Side-chain swaps in a minibinder against a polysaccharide biosynthesis enzyme

The target is an enzyme from Enterobacterales involved in the biosynthesis of extracellular polysaccharides, or possibly one domain of it.

Target sequence: MTYPHQPDHITLVITHGVQRDKLTEYEHWLEKLMADAAGFAGYQSVKILRPVHGETIYTVLVRFDNIDNLYQWIQSGQRESREKALASLLSGQEYIELRTQA

Starting minibinder: SERARRRLRRAVEFFVELARSKNYTDEEAKNQIYKFEGSDGNIFVFSAADALRVKNEEDLDRFVDRLLQ

Computed backbone of the complex, before any changes:
Amino acid sequence: MTYPHQPDHITLVITHGVQRDKLTEYEHWLEKLMADAAGFAGYQSVKILRPVHGETIYTVLVRFDNIDNLYQWIQSGQRESREKALASLLSGQEYIELRTQA
Amino acid sequence: SERARRRLRRAVEFFVELARSKNYTDEEAKNQIYKFEGSDGNIFVFSAADALRVKNEEDLDRFVDRLLQ
């Protein structure tokens, strides 16, 4: 008996150090990121790991059903516009990982 | 496998475009690390500087081949 295979999920893992006086603006940026991603084919979910007390490090996990659909979102003009706003909020370089899930 | 190679190739394309969207100095690009973990558990790590050397399809294939070594 053959079951349908699970899609090859892809998770984009983004780590942001945020300037202490920019946390509210960064949270607004996150809301826009989530709303934009949710409009694309293959979007599945987002999870926000917010900083522990005294820290300003966020981890954002955005899940799509495959890398091609994730890539379409990355190429979009809506995402590009939001990326320009991001640079002024961060305290350092972002860290980016892609993971496939078995 | 061919599927794993295709996924790595697509992941590299993603990182090349991401790196191009930034206005890195040479030093910033060398310090920006990208990571891809495939479903087979293989992990690929390279810098934005490495990604930015990819200028065309031939560069992309050579880079993917090096990562698979």
């Amino acid at each position: 008996m053959t079951y349908p295979h699970q899609p090859d999920h892809i998770t984009l893992v983004i780590t942001h150090g945020v300037q202490r006086d920019k946390l509210t603006e960064y949270e607004h940026w996150l809301e826009k990121l989530m709303a934009d991603a949710a409009g694309f084919a293959g979007y599945q979910s987002v999870k926000i790991l917010r900083p522990v007390h005294g820290e300003t490090i966020y981890t954002v996990l955005v899940r799509f059903d495959n890398i091609d659909n994730l890539y379409q979102w990355i190429q979009s003009g809506q995402r590009e516009s939001r990326e320009k706003a991001l640079a002024s909020l961060l305290s350092g370089q972002e860290y980016i990982e892609l993971r496939t899930q078995a | 496998s061919e599927r794993a190679r295709r996924r790595l190739r697509r992941a590299v394309e993603f990182f090349v475009e991401l790196a191009r969207s930034k206005n890195y100095t040479d030093e910033e690009a060398k310090n920006q690390i990208y990571k891809f973990e495939g479903s087979d558990g293989n992990i690929f790590v390279f810098s934005a500087a490495d990604a930015l050397r990819v200028k065309n399809e031939e560069d992309l294939d050579r880079f993917v081949d090096r990562l698979l070594q």

Nothing here is measured; every structure and every effect on binding comes from a computed prediction.

Design 1 makes the swap E37T in the binder's first strand. The predicted complex is likely tighter than with the starting design. The binder's E37 pairs its backbone with target L98 and T100 but holds a negative charge near target E97. Threonine keeps the pairing, hydrogen bonds to E97 and rests against target R99, so trading repulsion for a polar contact plausibly explains the gain. E37T becomes the baseline.

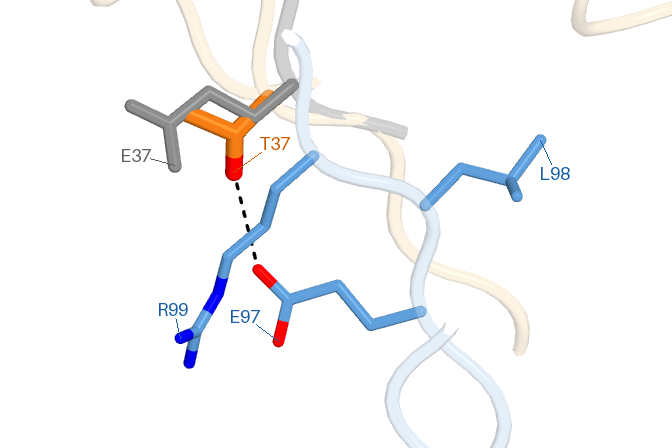
E37T beside target E97, L98 and R99, with the old side chain in gray, the new one in orange and target residues in blue. Each close-up shows one of several predicted models, with close polar atoms joined by dashes; the text follows the consensus of the predictions, so the two can differ.

Design 2 tries F36Y on the same strand. Per the model, it probably leaves recognition of the target intact. Either ring lies against target L98 and T100. Tyrosine adds a hydrogen bond to T100, perhaps offset as binder T37 loses one to that residue and binder K35 leaves target Y95. The baseline keeps F36.

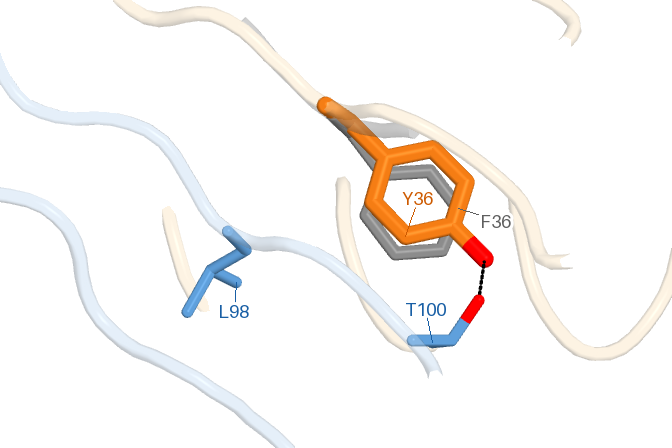
F36Y with target L98 and T100.

Design 3 combines I33M/K35S, both in the first strand. Of the baseline and this variant, the better predicted binder is the baseline. Binder position 33 only grazes the target with either residue. S35 preserves the backbone pairing with target I96 and L98 and the contact with E97, but lacks lysine's reach to Y95. That may matter, though the swaps are not tested separately. Both are dropped.

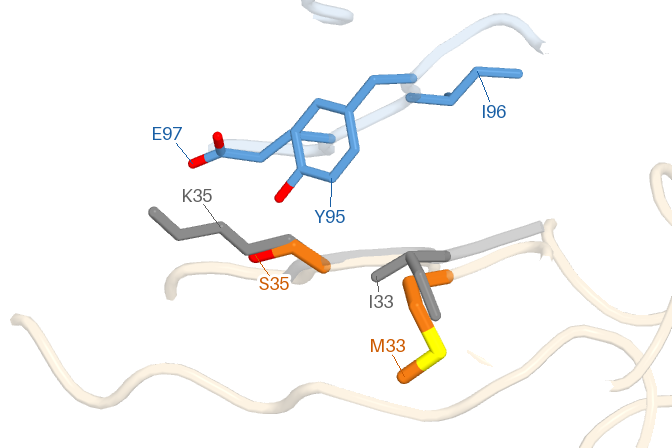
I33M/K35S with target Y95, I96 and E97.

Design 4 places K22H in the first helix. The modelled complex is likely about as tight as the baseline's. Lysine forms salt bridges with target E83 and E94 while sitting near the positive R79; histidine only brushes those acids. Relief of that repulsion, plus a salt bridge gained between binder R3 and target D8, may balance the loss. K22 stays.

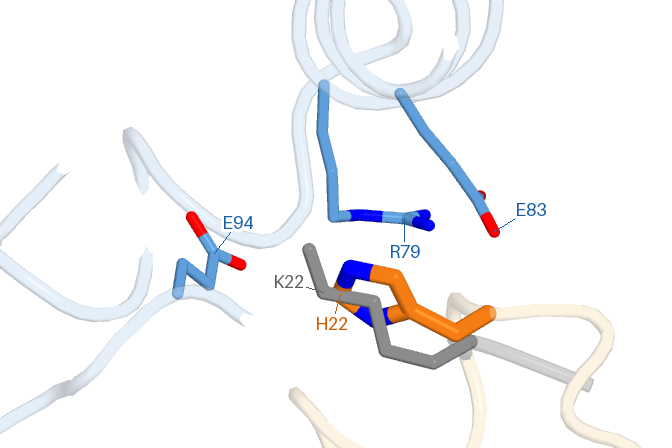
K22H with target R79, E83 and E94.

Design 5 carries E17H, also in the first helix. The model suggests that recognition is probably unchanged. The side chain's contact moves from target Y71 to Q75, binder S21 gains a hydrogen bond to target R79, and binder K35 loses target Y95. This looks like an even exchange, and the baseline stands.

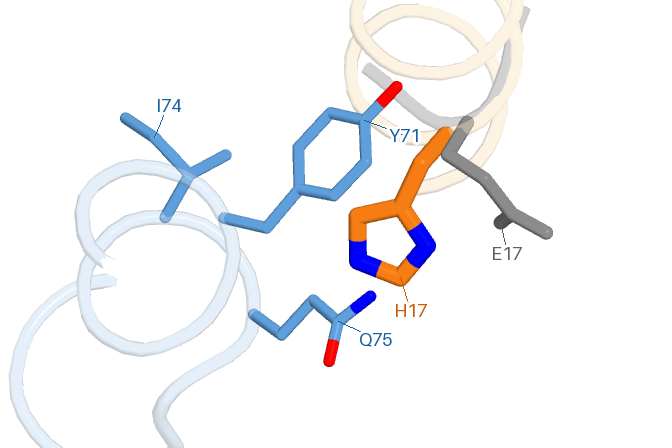
E17H with target Y71, I74 and Q75.

Design 6 joins a loop swap and a strand swap, Y24N/Y34W. Between it and the baseline, the baseline is predicted to bind far better. N24 gives up a faint contact with target E94, while W34 lies on target I96 as tyrosine does. Binder K35 gains a salt bridge to target E97 and loses Y95. These shifts do not explain so large a drop, and neither swap is kept.

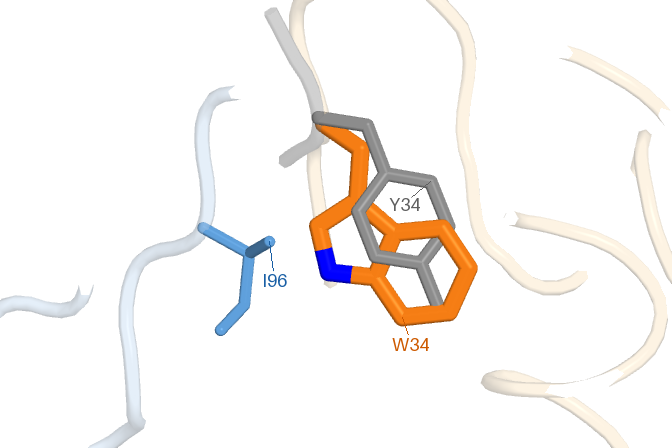
Y34W with target I96.

Design 7 introduces F15V in the first helix. The computed complex is likely far looser than the baseline's. Phenylalanine reaches target L98, which the shorter valine scarcely meets. The ring probably fills a hydrophobic space between the binder's helix and the target's strand, and it is retained.

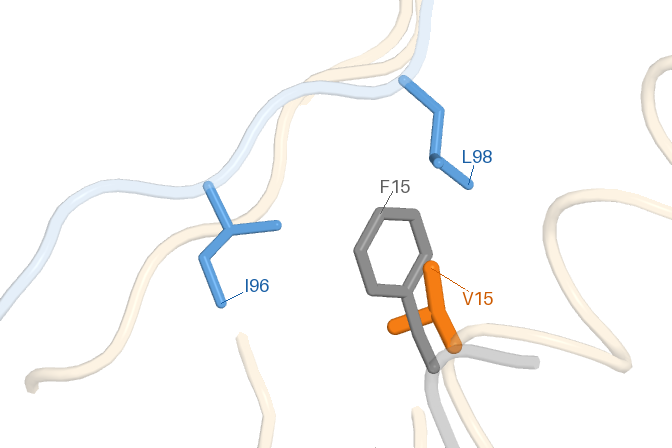
F15V with target I96 and L98.

Design 8 trims the loop residue with Y24A. Per the model, recognition probably remains intact. Only a glancing contact with target E94 disappears. Since this ring seems dispensable, Y34W becomes the likelier cause of the drop in design 6, although asparagine at binder position 24 could have a cost of its own. The baseline is unchanged.

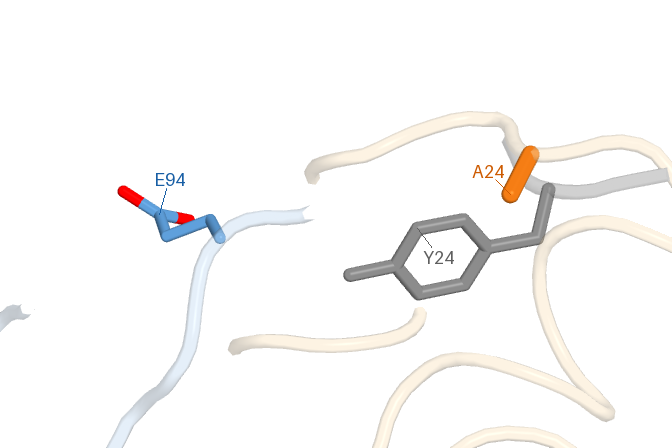
Y24A with target E94.

Design 9 makes the strand swap I33V. Of the variant and the baseline, neither is predicted to be the better binder. Both branched side chains skim target Y95 and I96, so removing a methyl group changes little. Binder K35 again loses Y95, suggesting that this loss alone does not account for design 3. The swap is not carried forward.

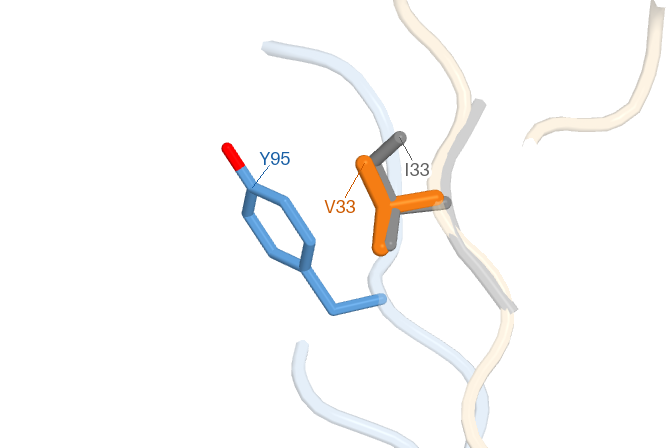
I33V with target Y95.

Design 10 enlarges a strand residue with F36W. The predicted complex is likely looser than with the baseline. Tryptophan keeps target L98 and T100 and also reaches I10, while binder T37 loses a backbone hydrogen bond to T100. The tolerated F36Y loses that bond too, so the bulk of the indole is a more plausible cause. F36 stays.

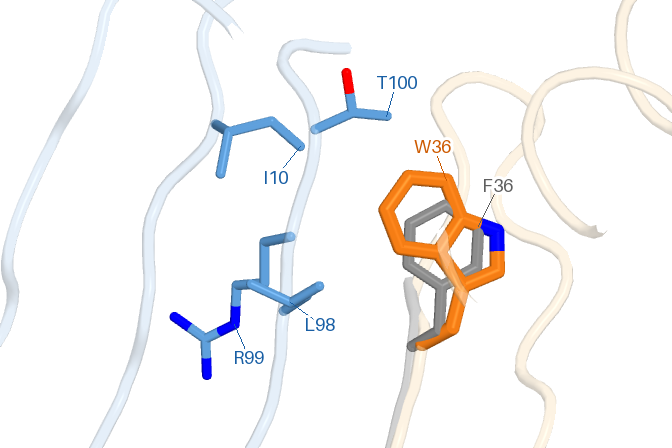
F36W with target I10, L98, R99 and T100.

Design 11 tests F14M in the first helix. According to the model, it probably impairs recognition. Phenylalanine sits in a hydrophobic patch formed by the target's helical residues I67, L70, Y71 and I74 and its strand residue L98. Methionine keeps all but I67, and its flexible chain may cost more to hold in place. The swap is dropped.

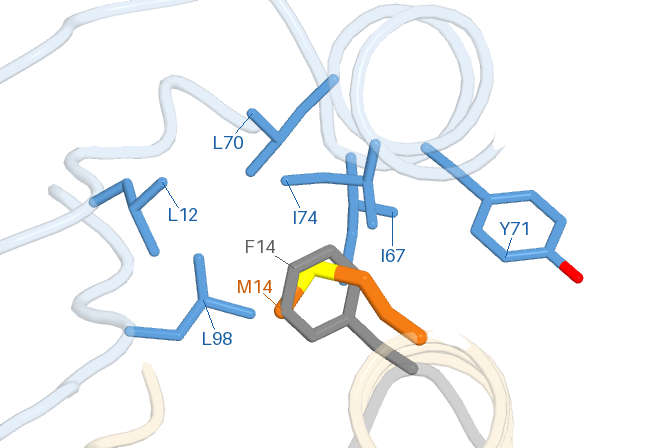
F14M with target L12, I67, L70, Y71, I74 and L98.

Design 12 changes helix and strand together with S21W/T37Y. Of the two, baseline and variant, the baseline is expected to bind better. Where serine hardly meets the target, W21 lies against target Q75 and R79 and hydrogen bonds to the Q75 backbone. Y37 keeps the strand pairing and touches target E97 and R99, but loses threonine's hydrogen bond to E97. That loss or the bulk of either ring could be responsible. Neither swap is kept.

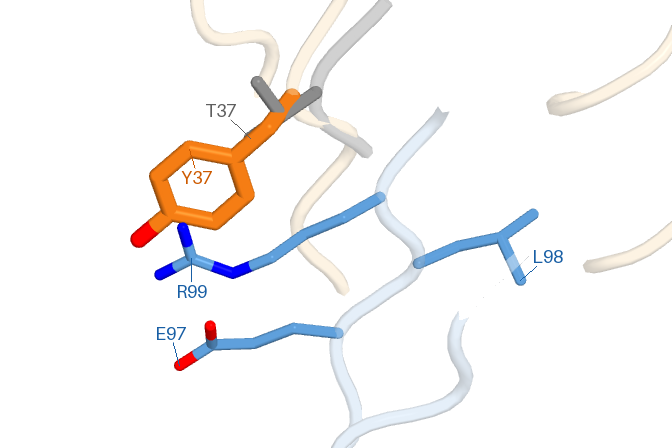
T37Y with target E97, L98 and R99.

Design 13 reverses a charge early in the first helix with R7E. The modelled complex is likely tighter than the baseline's. Arginine forms a salt bridge with target D8, whereas glutamate merely grazes target T100. Binder T37 and S39 also each lose a backbone hydrogen bond to T100. The contacts do not explain the gain. The baseline is now R7E/E37T.

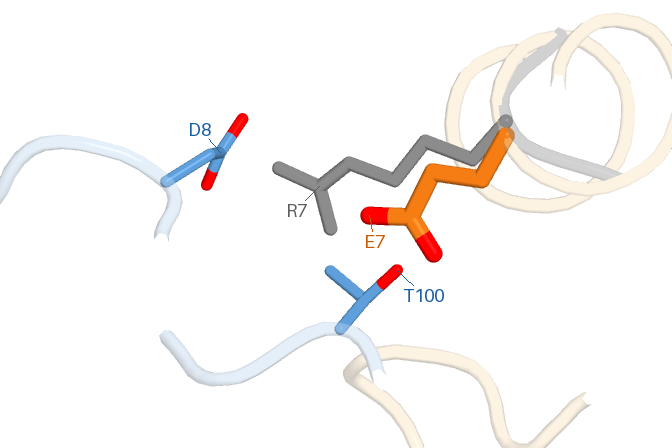
R7E with target D8 and T100.

Design 14 puts F15H into the first helix. Per the model, it probably impairs recognition severely. Histidine still lies against target L98, but it is smaller and more polar than phenylalanine. Taken with F15V, this suggests that the site needs both size and hydrophobicity. F15 stays.

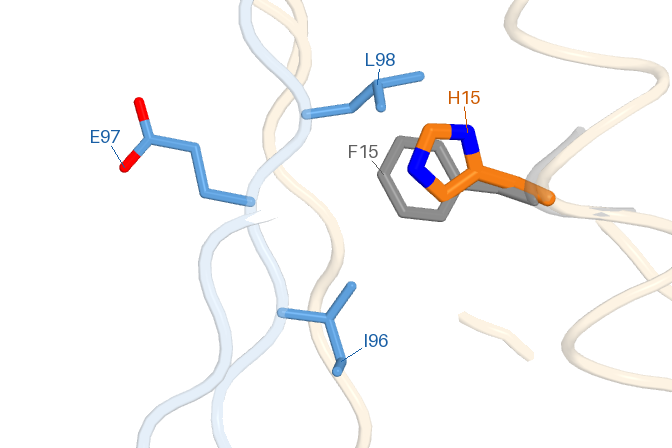
F15H with target I96, E97 and L98.

Design 15 brings R10Y to the same helix. Of this variant and the baseline, the better predicted binder by far is the baseline. Arginine leans on target I67 and forms a salt bridge with target D68. Tyrosine keeps only the I67 contact, which points to the charge pair as the important part. R10 is retained.

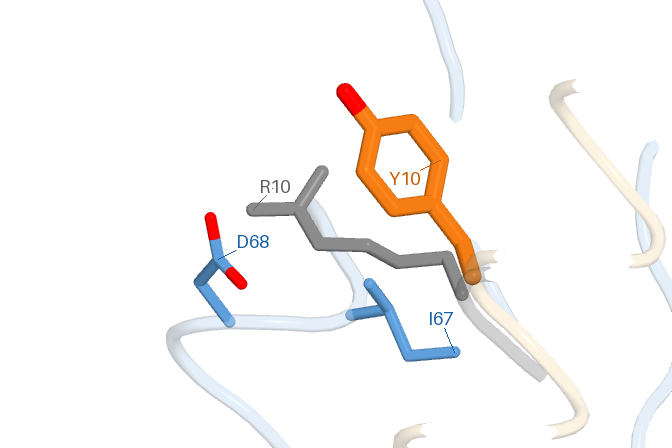
R10Y with target I67 and D68.

Design 16 is S21D, late in the first helix. The computed complex is likely no tighter or looser than the baseline's. Serine brushes target E80, while aspartate makes a salt bridge with target R79. The cost of desolvating a charge, or the nearby negative E80, may cancel the benefit. The baseline keeps S21.

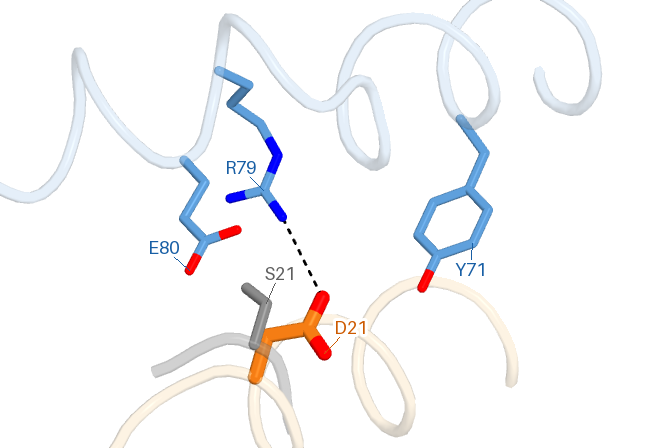
S21D with target Y71, R79 and E80.

Design 17 makes the helix swap F14L. The model indicates that it probably enhances recognition. Leucine holds target I67, L70, Y71 and I74 and gives up L98. Farther along the binder's helix, E17 now meets target Q75, L18 meets target I74, and S21 hydrogen bonds to target R79. A compact, branched side chain may let the helices settle together better than either the ring or methionine does. F14L joins the baseline.

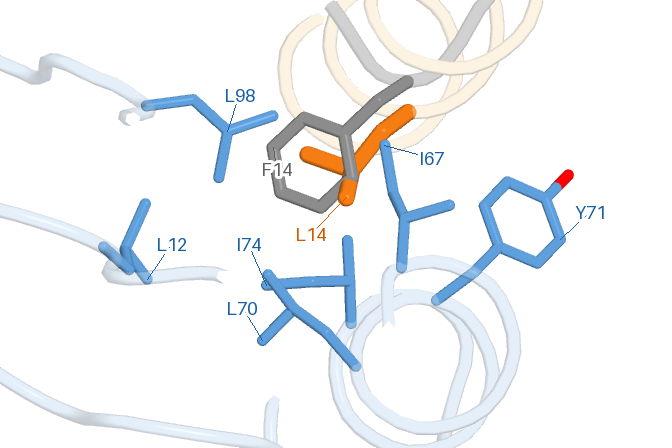
F14L with target L12, I67, L70, Y71, I74 and L98.

Design 18 adds prolines to the first helix and first strand with E13P/I33P. Of the baseline and the variant, the better predicted binder is the variant. P13, like glutamate, only skims target Y71, while P33 settles against target Y95, where isoleucine just grazes I96. Binder R20 gains a salt bridge to target E80, and binder K22 is no longer close to target R79. Binder R3 and L18 lose target D8 and I96, respectively. Proline often disrupts helices and strands, but here it may favorably adjust the backbone. Neither swap can be credited alone, and both are kept.

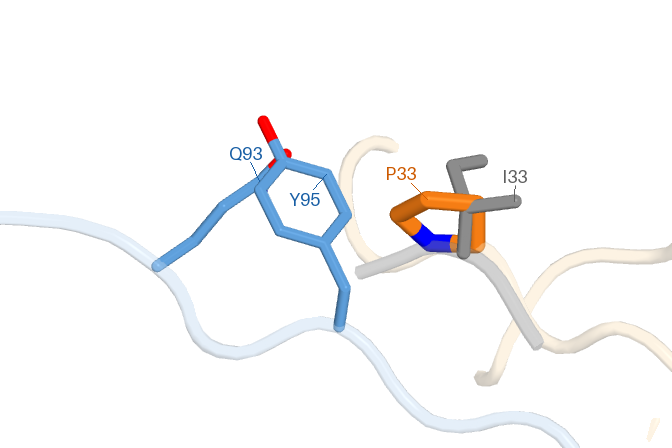
I33P with target Q93 and Y95.

The best design overall is R7E/E13P/F14L/I33P/E37T. It is predicted to bind far better than the start, and its interface is modelled with confidence.

Final sequence: SERARRELRRAVPLFVELARSKNYTDEEAKNQPYKFTGSDGNIFVFSAADALRVKNEEDLDRFVDRLLQ

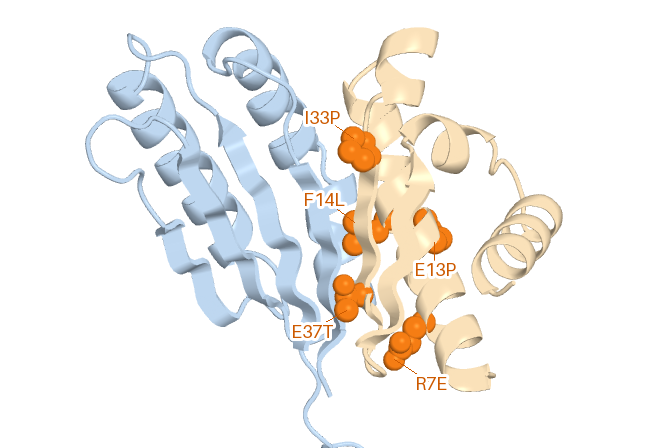
The whole final complex, with the target in pale blue, the binder in pale orange and the side chains that differ from the start as orange spheres.

The predictions favor a binder that pairs a strand with target residues I96 to T100 and lays a helix along the target's helical face. On the binder's strand, K35 and T37 supply the backbone pairing, and position 37 does best with a small, neutral hydrogen-bonding partner for target E97. Binder Y34 and F36 cover target I96 and L98 with single rings, and tyrosine also serves at 36.

On the binder's helix, the predictions favor arginine at 10 for target D68, leucine at 14 for the patch around target L70, Y71 and I74, and phenylalanine at 15 for target L98. They also favor glutamate at binder position 7 and the prolines at 13 and 33 as a pair, for less clear reasons. Binder positions 17, 21, 22 and 24 tolerate the single swaps tried, and an added hydrogen bond or salt bridge does not guarantee a gain. The binder changes to avoid are a smaller or polar residue at 15, loss of the charge at 10, methionine at 14, an acid at 37, and tryptophan at 36 and probably at 34.